A binder at this site has to suit two kinds of chemistry at once: an oily patch of aromatic rings and prolines, and neighbouring loops that present charges and bare backbone groups. The target is 2-dehydro-3-deoxyphosphogluconate aldolase from Solibacillus, and the binder is a 124-residue nanobody. All structures and effects on binding described here come from computer prediction, not from experiment.

Target sequence: MRSAMMNTLEHLKKYPIISILRRLPQENCLKAVQALYEGGIRSVEITADSDDILSTIGEIKMRYPSMKVGAGTVLSVDMAEQLLDCRVDFMLSPVVNKTVIQKVVMNNCIMIPGAFTPTEVLEAYEAGAQIIKLFPAHFLGSKFIKDLSGPLPFIPCAPTGGIDSSNILEYLEAGAHCLGVSSAFPTHSKTIGDNEYQEIVRKALEITAIVRKFQEG

Starting nanobody: QVQLVESGGGSVQAGGSLRLSCAASGSISNFLFMAWFRQAPGKGREGVAVIGSSPAVTDAVKGRFTISQDNAKNTLYLQMNSLKPEDTAMYYCAAFDPNAGEGDDDEDFGFDYWGQGTQVTVSS

Modelled complex:
């Protein structure tokens, strides 16, 4: 359990793009994950408001053993308990909820709560969170990460919201641990046809190429 | 399903001011974040200002724009001062509700509800 938690934390540093999939039917979600995997993505977040989330997480982990699968929008202890039972690799939330954070961390799972201010960042860290989601990052900018690194250099951050190929490098250079990305993967259609699938692959390849170049240089 | 309707756009000379309003069909006190975005012709949509636990604005408008809300009127505001020609854009109101089961937006800013926009034109 403790080594699995460290493995996930290291994985999110190595494969720092967490592709976010919101409210998709299972068939669309699995097809999107297939396209993301083909594009080099190895970290995904499935939002908890998906009807079949437990089954979907299980199917992704079965098909893609090297994929780390997170559950997003985890707003209650009851949902966290169900997700722990399906062995999700990490959990995310849009808010700092101390009880949810503590439940997840006490069960040796990575918790990534959302924060918008330095006070919220510190509150989440003190509650036991290993990575702090910075949301909505578009309004904070990469400067927010740099500014935090003075007083709070020990806190890994995951900027989320408005992240795409145009700004991923600046967040990585500012010291982001990982990044939440969904703007590059539009999946709102009822079906994912060939064109939609190839667009997901193309965008994923673009993003993973930026990460690879950053990590090599 | 919440509906957001922007108003208060128009044409103004550089250096002028405008106040945008966003009326919600339901209570805005339940949103974790509300925000203003803008989109200039031929450009992508970009954030302008957000309000959650505290307000923030992007660097492009810092010192010139102020976001506020009136929960009793279910209305979000954007006060725009010292307007410049580069502020010319369609301005959109957006909201984030972590408990929403609906909301479908291809743009990855993480916001669930969007208005149809109001045009702001700043002439030199």
């Amino acid at each position: 359990m403790r080594s699995a938690m460290m493995n996930t934390l290291e994985h999110l540093k190595k494969y720092p793009i967490i592709s976010i999939l919101r409210r998709l039917p299972q068939e669309n979600c699995l097809k999107a994950v297939q396209a993301l995997y083909e594009g080099g993505i190895r970290s995904v977040e499935i939002t908890a408001d998906s009807d079949d989330i437990l089954s979907t997480i299980g199917e992704i982990k079965m098909r893609y053993p090297s994929m780390k699968v997170g559950a997003g929008t985890v707003l209650s202890v009851d949902m966290a308990e169900q997700l722990l039972d399906c062995r999700v690799d990490f959990m995310l939330s849009p808010v700092v909820n101390k009880t949810v954070i503590q439940k997840v961390v006490m069960n040796n799972c990575i918790m990534i709560p959302g924060a918008f201010t330095p006070t919220e960042v510190l509150e989440a860290y003190e509650a036991g969170a290993q990575i702090i989601k910075l949301f909505p990052a578009h309004f904070l900018g990469s400067k927010f990460i740099k500014d935090l690194s003075g007083p709070l250099p020990f806190i890994p951050c995951a900027p989320t919201g408005g992240i795409d190929s145009s700004n991923i490098l600046e967040y990585l250079e500012a010291g982001a641990h990982c990044l939440g990305v969904s703007s590059a993967f539009p999946t709102h259609s009822k079906t994912i046809g060939d064109n939609e699938y190839q667009e997901i692959v193309r965008k994923a390849l673009e993003i993973t190429a930026i990460v690879r170049k950053f990590q090599e240089g | 399903q919440v509906q957001l309707v922007e108003s208060g756009g128009g044409s103004v000379q550089a250096g002028g001011s405008l106040r945008l309003s966003c009326a919600a069909s339901g209570s805005i006190s339940n949103f974790l974040f509300m925000a203003w975005f803008r989109q200039a012709p031929g450009k992508g949509r970009e954030g302008v200002a957000v309000i959650g636990s505290s307000p923030a604005v992007t660097d492009a408008v810092k010192g010139r724009f102020t976001i506020s809300q009136d929960n009793a009127k279910n209305t979000l505001y954007l006060q725009m001062n010292s307007l410049k020609p580069e502020d010319t854009a369609m301005y959109y109101c957006a909201a984030f509700d972590p408990n929403a089961g609906e909301g479908d937006d291809d743009e990855d800013f993480g916001f669930d509800y969007w208005g149809q926009g109001t045009q702001v034109t700043v002439s030199s």

Numbering runs sequentially along each chain rather than following an antibody scheme. Every swap is in the binder, and each round is built on and compared with the current lead, initially the starting design.

Round 1 makes the CDR2 swap Val50Phe, which comes out far behind in the prediction. Valine rests against the target's Phe116 and Phe139, and the new ring also reaches Pro136. Elsewhere, binder Glu102 gains a salt bridge to target Arg22, but binder Leu32 leaves target Pro94 and Val95, and binder Ser53 loses its hydrogen bond to target Glu120. The extra bulk may nudge neighbouring residues out of position.

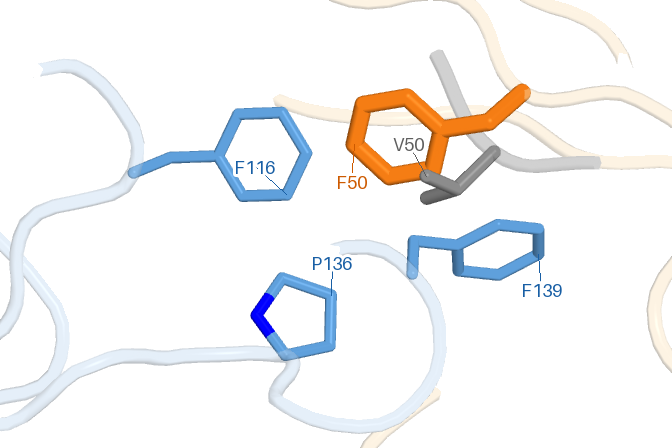
Val50Phe beside target Phe116, Pro136 and Phe139, with the old side chain gray, the new one orange and target residues blue. Throughout, dashed lines are the polar contacts of just the one model drawn; the text goes by what most predictions agree on, which may be fewer bonds.

In round 2, Val57Tyr+Phe96Leu+Asp104Asn comes out behind. CDR2 position 57 has no lasting contact with either side chain. In CDR3, Leu96 keeps the target's Phe135 but loses Pro94, while Asn104 trades a marginal contact for hydrogen bonds to target Arg22 and Ser182. Binder Pro98 also leaves Pro94, and binder Asp108 loses its backbone hydrogen bond to target Gly162. The new polar contacts apparently fail to cover these losses.

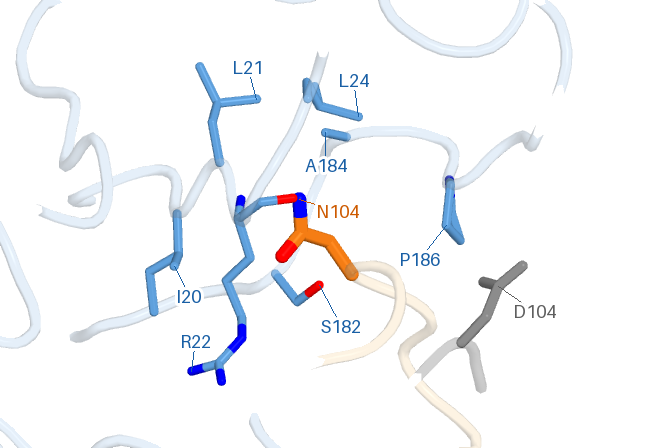
Asp104Asn near target Arg22 and Ser182, with the old binder laid onto the new pose.

Round 3 tries Phe33Ile in CDR1, and the prediction puts it far behind. Phenylalanine spans the target's Phe116, Phe135 and Pro136, whereas isoleucine no longer reaches Phe116. The nanobody shifts, giving up contacts with target Pro94 and the backbone bond to Gly162. Hydrophobicity alone seems insufficient here, with a broad ring probably needed to seat the binder.

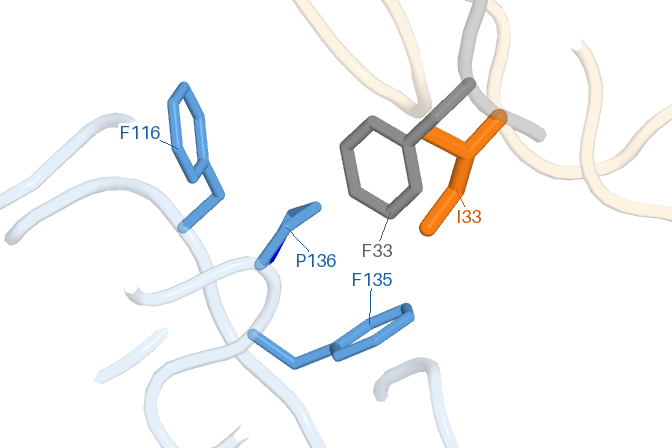
Phe33Ile with target Phe116, Phe135 and Pro136.

Asp108Glu+Phe109Pro+Phe111Tyr, the CDR3 combination of round 4, falls far behind. Glu108 still hydrogen-bonds to the target's Ser182 but lacks the backbone bond to Gly162. Pro109 meets target Phe135 instead of His138 and Gly162, and Tyr111 only grazes Pro136 and Phe139, which phenylalanine covers well. The binder's Ala35 and framework Gly47 also lose target Phe139 and His138, respectively. Proline restricts the backbone and could reshape the loop, but no single swap can be blamed.

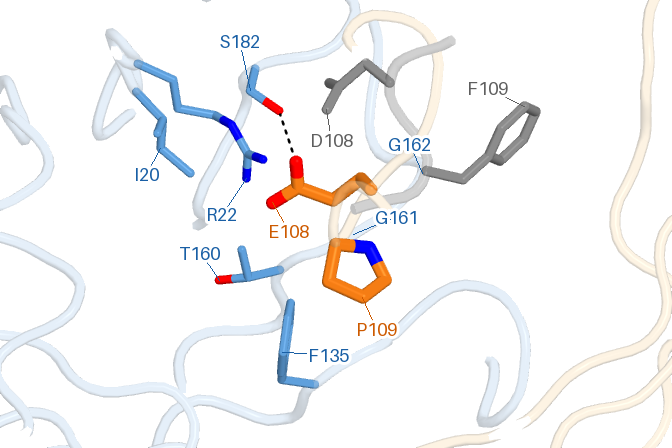
Asp108Glu+Phe109Pro near target Phe135, Gly161, Gly162 and Ser182, with the old binder laid onto the new pose.

Round 5 brings Val50Leu+Ser53Arg+Pro98Trp, which comes out behind in the prediction. Leu50 adds contact with the target's Pro136, and Trp98 in CDR3 adds Val95 to Leu75 and Pro94. Arg53, despite its complementary charge, hardly meets target Glu120, where serine forms a hydrogen bond. Binder Leu32 again leaves Pro94, and the backbone bond to target Gly162 disappears. As in round 1, larger side chains may win local contact at the expense of overall fit.

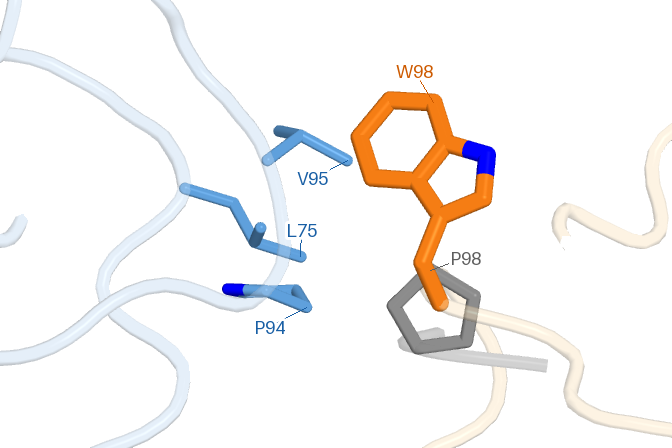
Pro98Trp with target Leu75, Pro94 and Val95.

With Phe96Tyr+Phe111Met, round 6 also finishes behind. Tyr96 retains the contacts with the target's Pro94 and Phe135. Met111, however, loses target Pro136 and merely brushes Phe139. That loss is the likelier cause, since a flexible chain offers less flat surface than a ring.

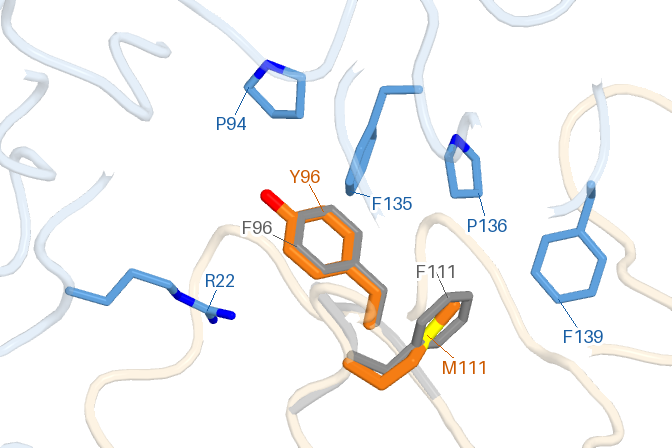
Phe96Tyr+Phe111Met near target Pro94, Phe135, Pro136 and Phe139.

Round 7 combines Phe96Val+Asp108Ser+Phe111Met and trails the current lead. Val96 touches the target's Phe135 but not Pro94, Ser108 has no persistent partner, and Met111 keeps Pro136 without Phe139. The binder shifts, and its Asp112 loses the salt bridge to target Arg23. Trimming several CDR3 anchors together plausibly loosens the loop.

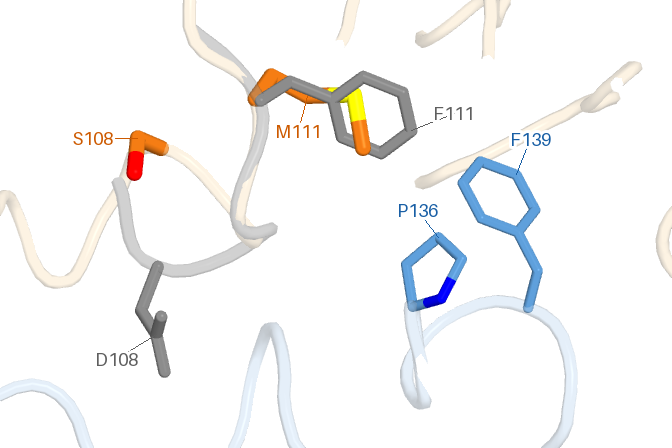
Asp108Ser+Phe111Met with target Pro136 and Phe139, the old binder laid onto the new pose.

Round 8 tests Phe96Tyr alone, which comes out ahead in the prediction and is carried forward. The ring still lies against the target's Pro94 and Phe135, and binder Asp108 loses some packing with target Ser182, so the contacts do not explain the gain. The result does point to Phe111Met as the liability in round 6.

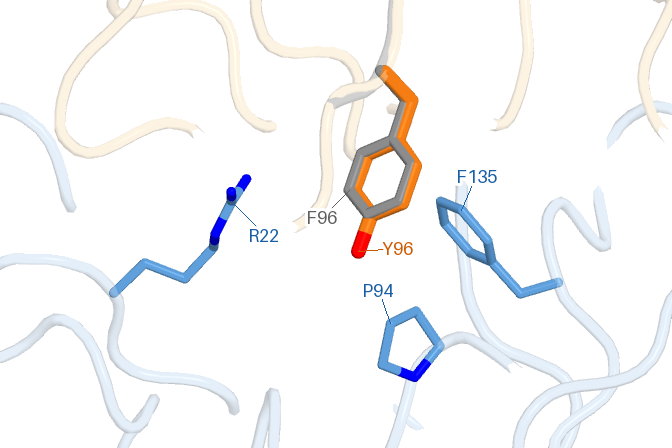
Phe96Tyr with target Arg22, Pro94 and Phe135.

In round 9, Ser54Ala+Gly110Met moves ahead and gives the new current lead. CDR2 position 54 stays at the fringe of the target's Phe116 and Thr117. In CDR3, Gly110 makes only glancing contact, whereas methionine reaches target Ile20, Arg22, Phe135, Thr160 and Ser182, and its backbone hydrogen-bonds to Arg22. Binder Thr58 also settles against target Phe139. Filling empty space with a pliable nonpolar chain is the probable benefit, although neither swap is tested alone.

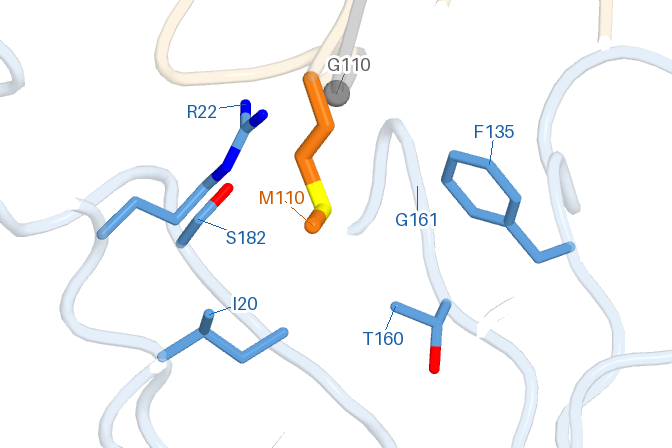
Gly110Met among target Ile20, Arg22, Phe135, Thr160 and Ser182.

Round 10 introduces Asp106Gly+Glu107Asp+Asp108Lys in CDR3; the prediction places it ahead, and all three swaps are kept. In the preceding lead, Asp108 sits near the like charge of the target's Asp164. Lysine forms a salt bridge there while preserving the backbone bond to target Gly162. Position 106 remains peripheral, Asp107 gives up the glutamate's contacts with target Ser182 and Thr187 almost entirely, and binder Met110 loses its packing with target Arg22. Turning repulsion into attraction is a reasonable explanation, though the credit belongs to the set.

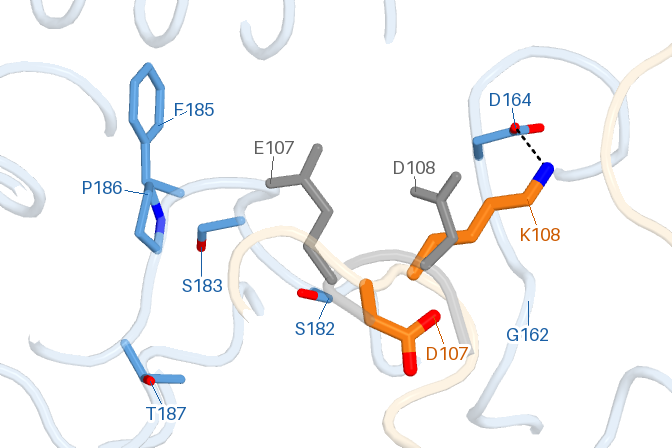
Asp108Lys+Glu107Asp near target Gly162, Asp164, Ser182 and Thr187.

Ala56Leu, the CDR2 swap of round 11, comes out about level and is not kept. Alanine touches the target's Phe116, and leucine extends to Phe139 and Leu140 as well. There is apparently room for the larger group, but the added contact brings no clear predicted benefit.

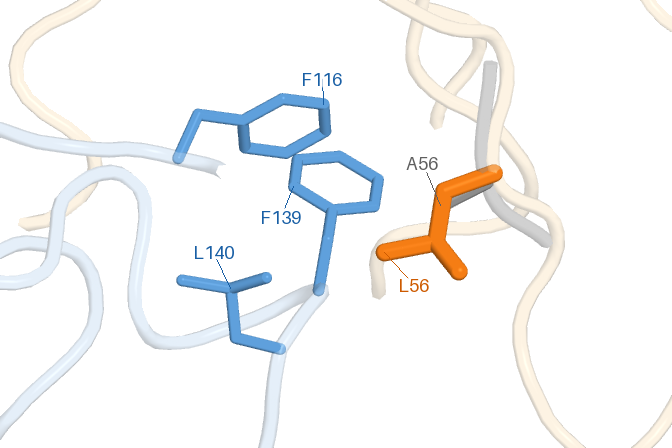
Ala56Leu with target Phe116, Phe139 and Leu140.

Round 12 applies Gly103Asp+Lys108Gln+Phe109Leu to CDR3 and lands far behind in the prediction. Asp103 makes closer contact with the target's Arg23, to which binder Ala100 gains a backbone hydrogen bond. Gln108 keeps the backbone bond to target Gly162 and adds one to Ser182, but being neutral it cannot form the salt bridge to Asp164. Leu109 only skims target His138 and Gly162. Losing the charge pair, the ring or both probably outweighs the additions.

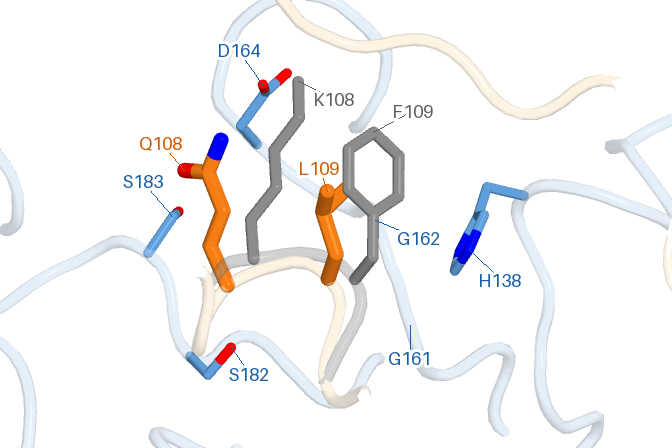
Lys108Gln+Phe109Leu near target His138, Gly162, Asp164 and Ser182.

For round 13, Phe33Trp+Thr58Ile+Asp105Ala comes out roughly even, leaving the current lead in place. Trp33 covers the target's Phe116, Phe135 and Pro136 just as phenylalanine does, consistent with the need for a ring suggested by round 3. Ile58 in CDR2 largely withdraws from target Phe139, and CDR3 position 105 remains marginal. Opposing effects could be cancelling.

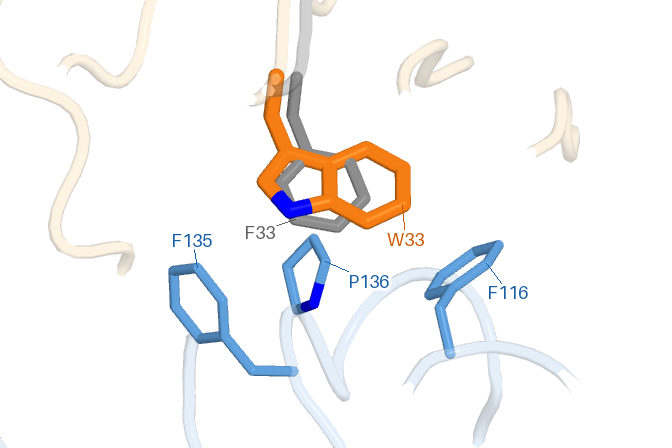
Phe33Trp with target Phe116, Phe135 and Pro136.

Round 14 makes Asp105Asn, which is neither clearly ahead nor behind and is set aside. Aspartate brushes the target's Pro186 and His188, while asparagine is equally loose near Arg22, Ser182, Ser183 and Thr187. The charge at this position seems to matter little.

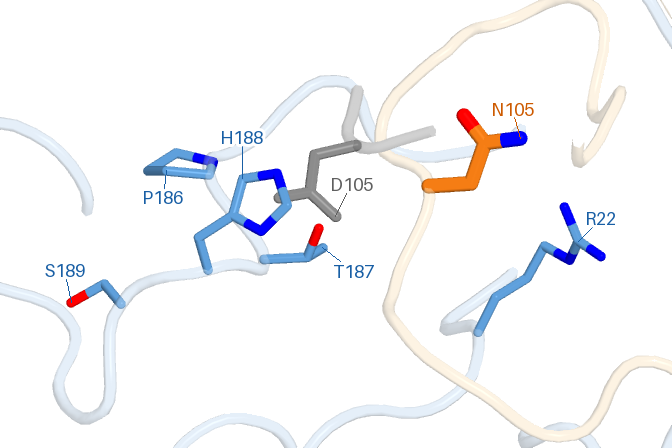
Asp105Asn near target Arg22, Pro186, Thr187 and His188.

The best design is therefore that of round 10, carrying Ser54Ala+Phe96Tyr+Asp106Gly+Glu107Asp+Asp108Lys+Gly110Met. It comes out far ahead of the start in the prediction, and its interface is modelled with confidence.

Final nanobody: QVQLVESGGGSVQAGGSLRLSCAASGSISNFLFMAWFRQAPGKGREGVAVIGSAPAVTDAVKGRFTISQDNAKNTLYLQMNSLKPEDTAMYYCAAYDPNAGEGDDGDKFMFDYWGQGTQVTVSS

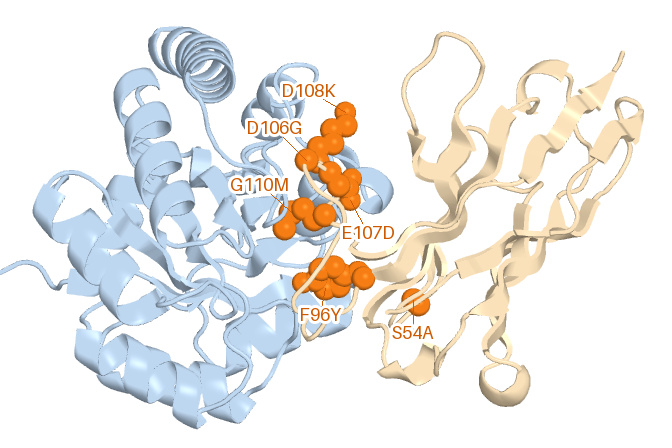
The whole final complex, with the target pale blue, the binder pale orange and side chains that differ from the start as orange spheres.

For this target, the predictions favor aromatic cover of the oily patch: a broad ring at binder position 33 over target Phe116, Phe135 and Pro136, tyrosine at 96 against Pro94 and Phe135, and phenylalanine at 111 against Pro136 and Phe139. The best design also keeps phenylalanine at 109 beside target His138 and Gly162, a compact valine at 50, and leucine at 32 against target Pro94 and Val95. On evidence from combined swaps, the predictions favor methionine at 110, reaching target Ile20, Phe135 and Thr160, and lysine at 108, facing target Asp164 with its backbone bonded to Gly162. The retained polar anchors join binder Ser53 to target Glu120, the backbone of binder Gly47 to target His138, and binder Asp112 to target Arg22 and Arg23.

The predictions argue against replacing the central rings with aliphatic side chains, crowding position 50 or leaving an acid beside target Asp164. Enlarging position 56 or neutralizing 105 offers little, and new contacts are not expected to help when they displace the anchors already in place.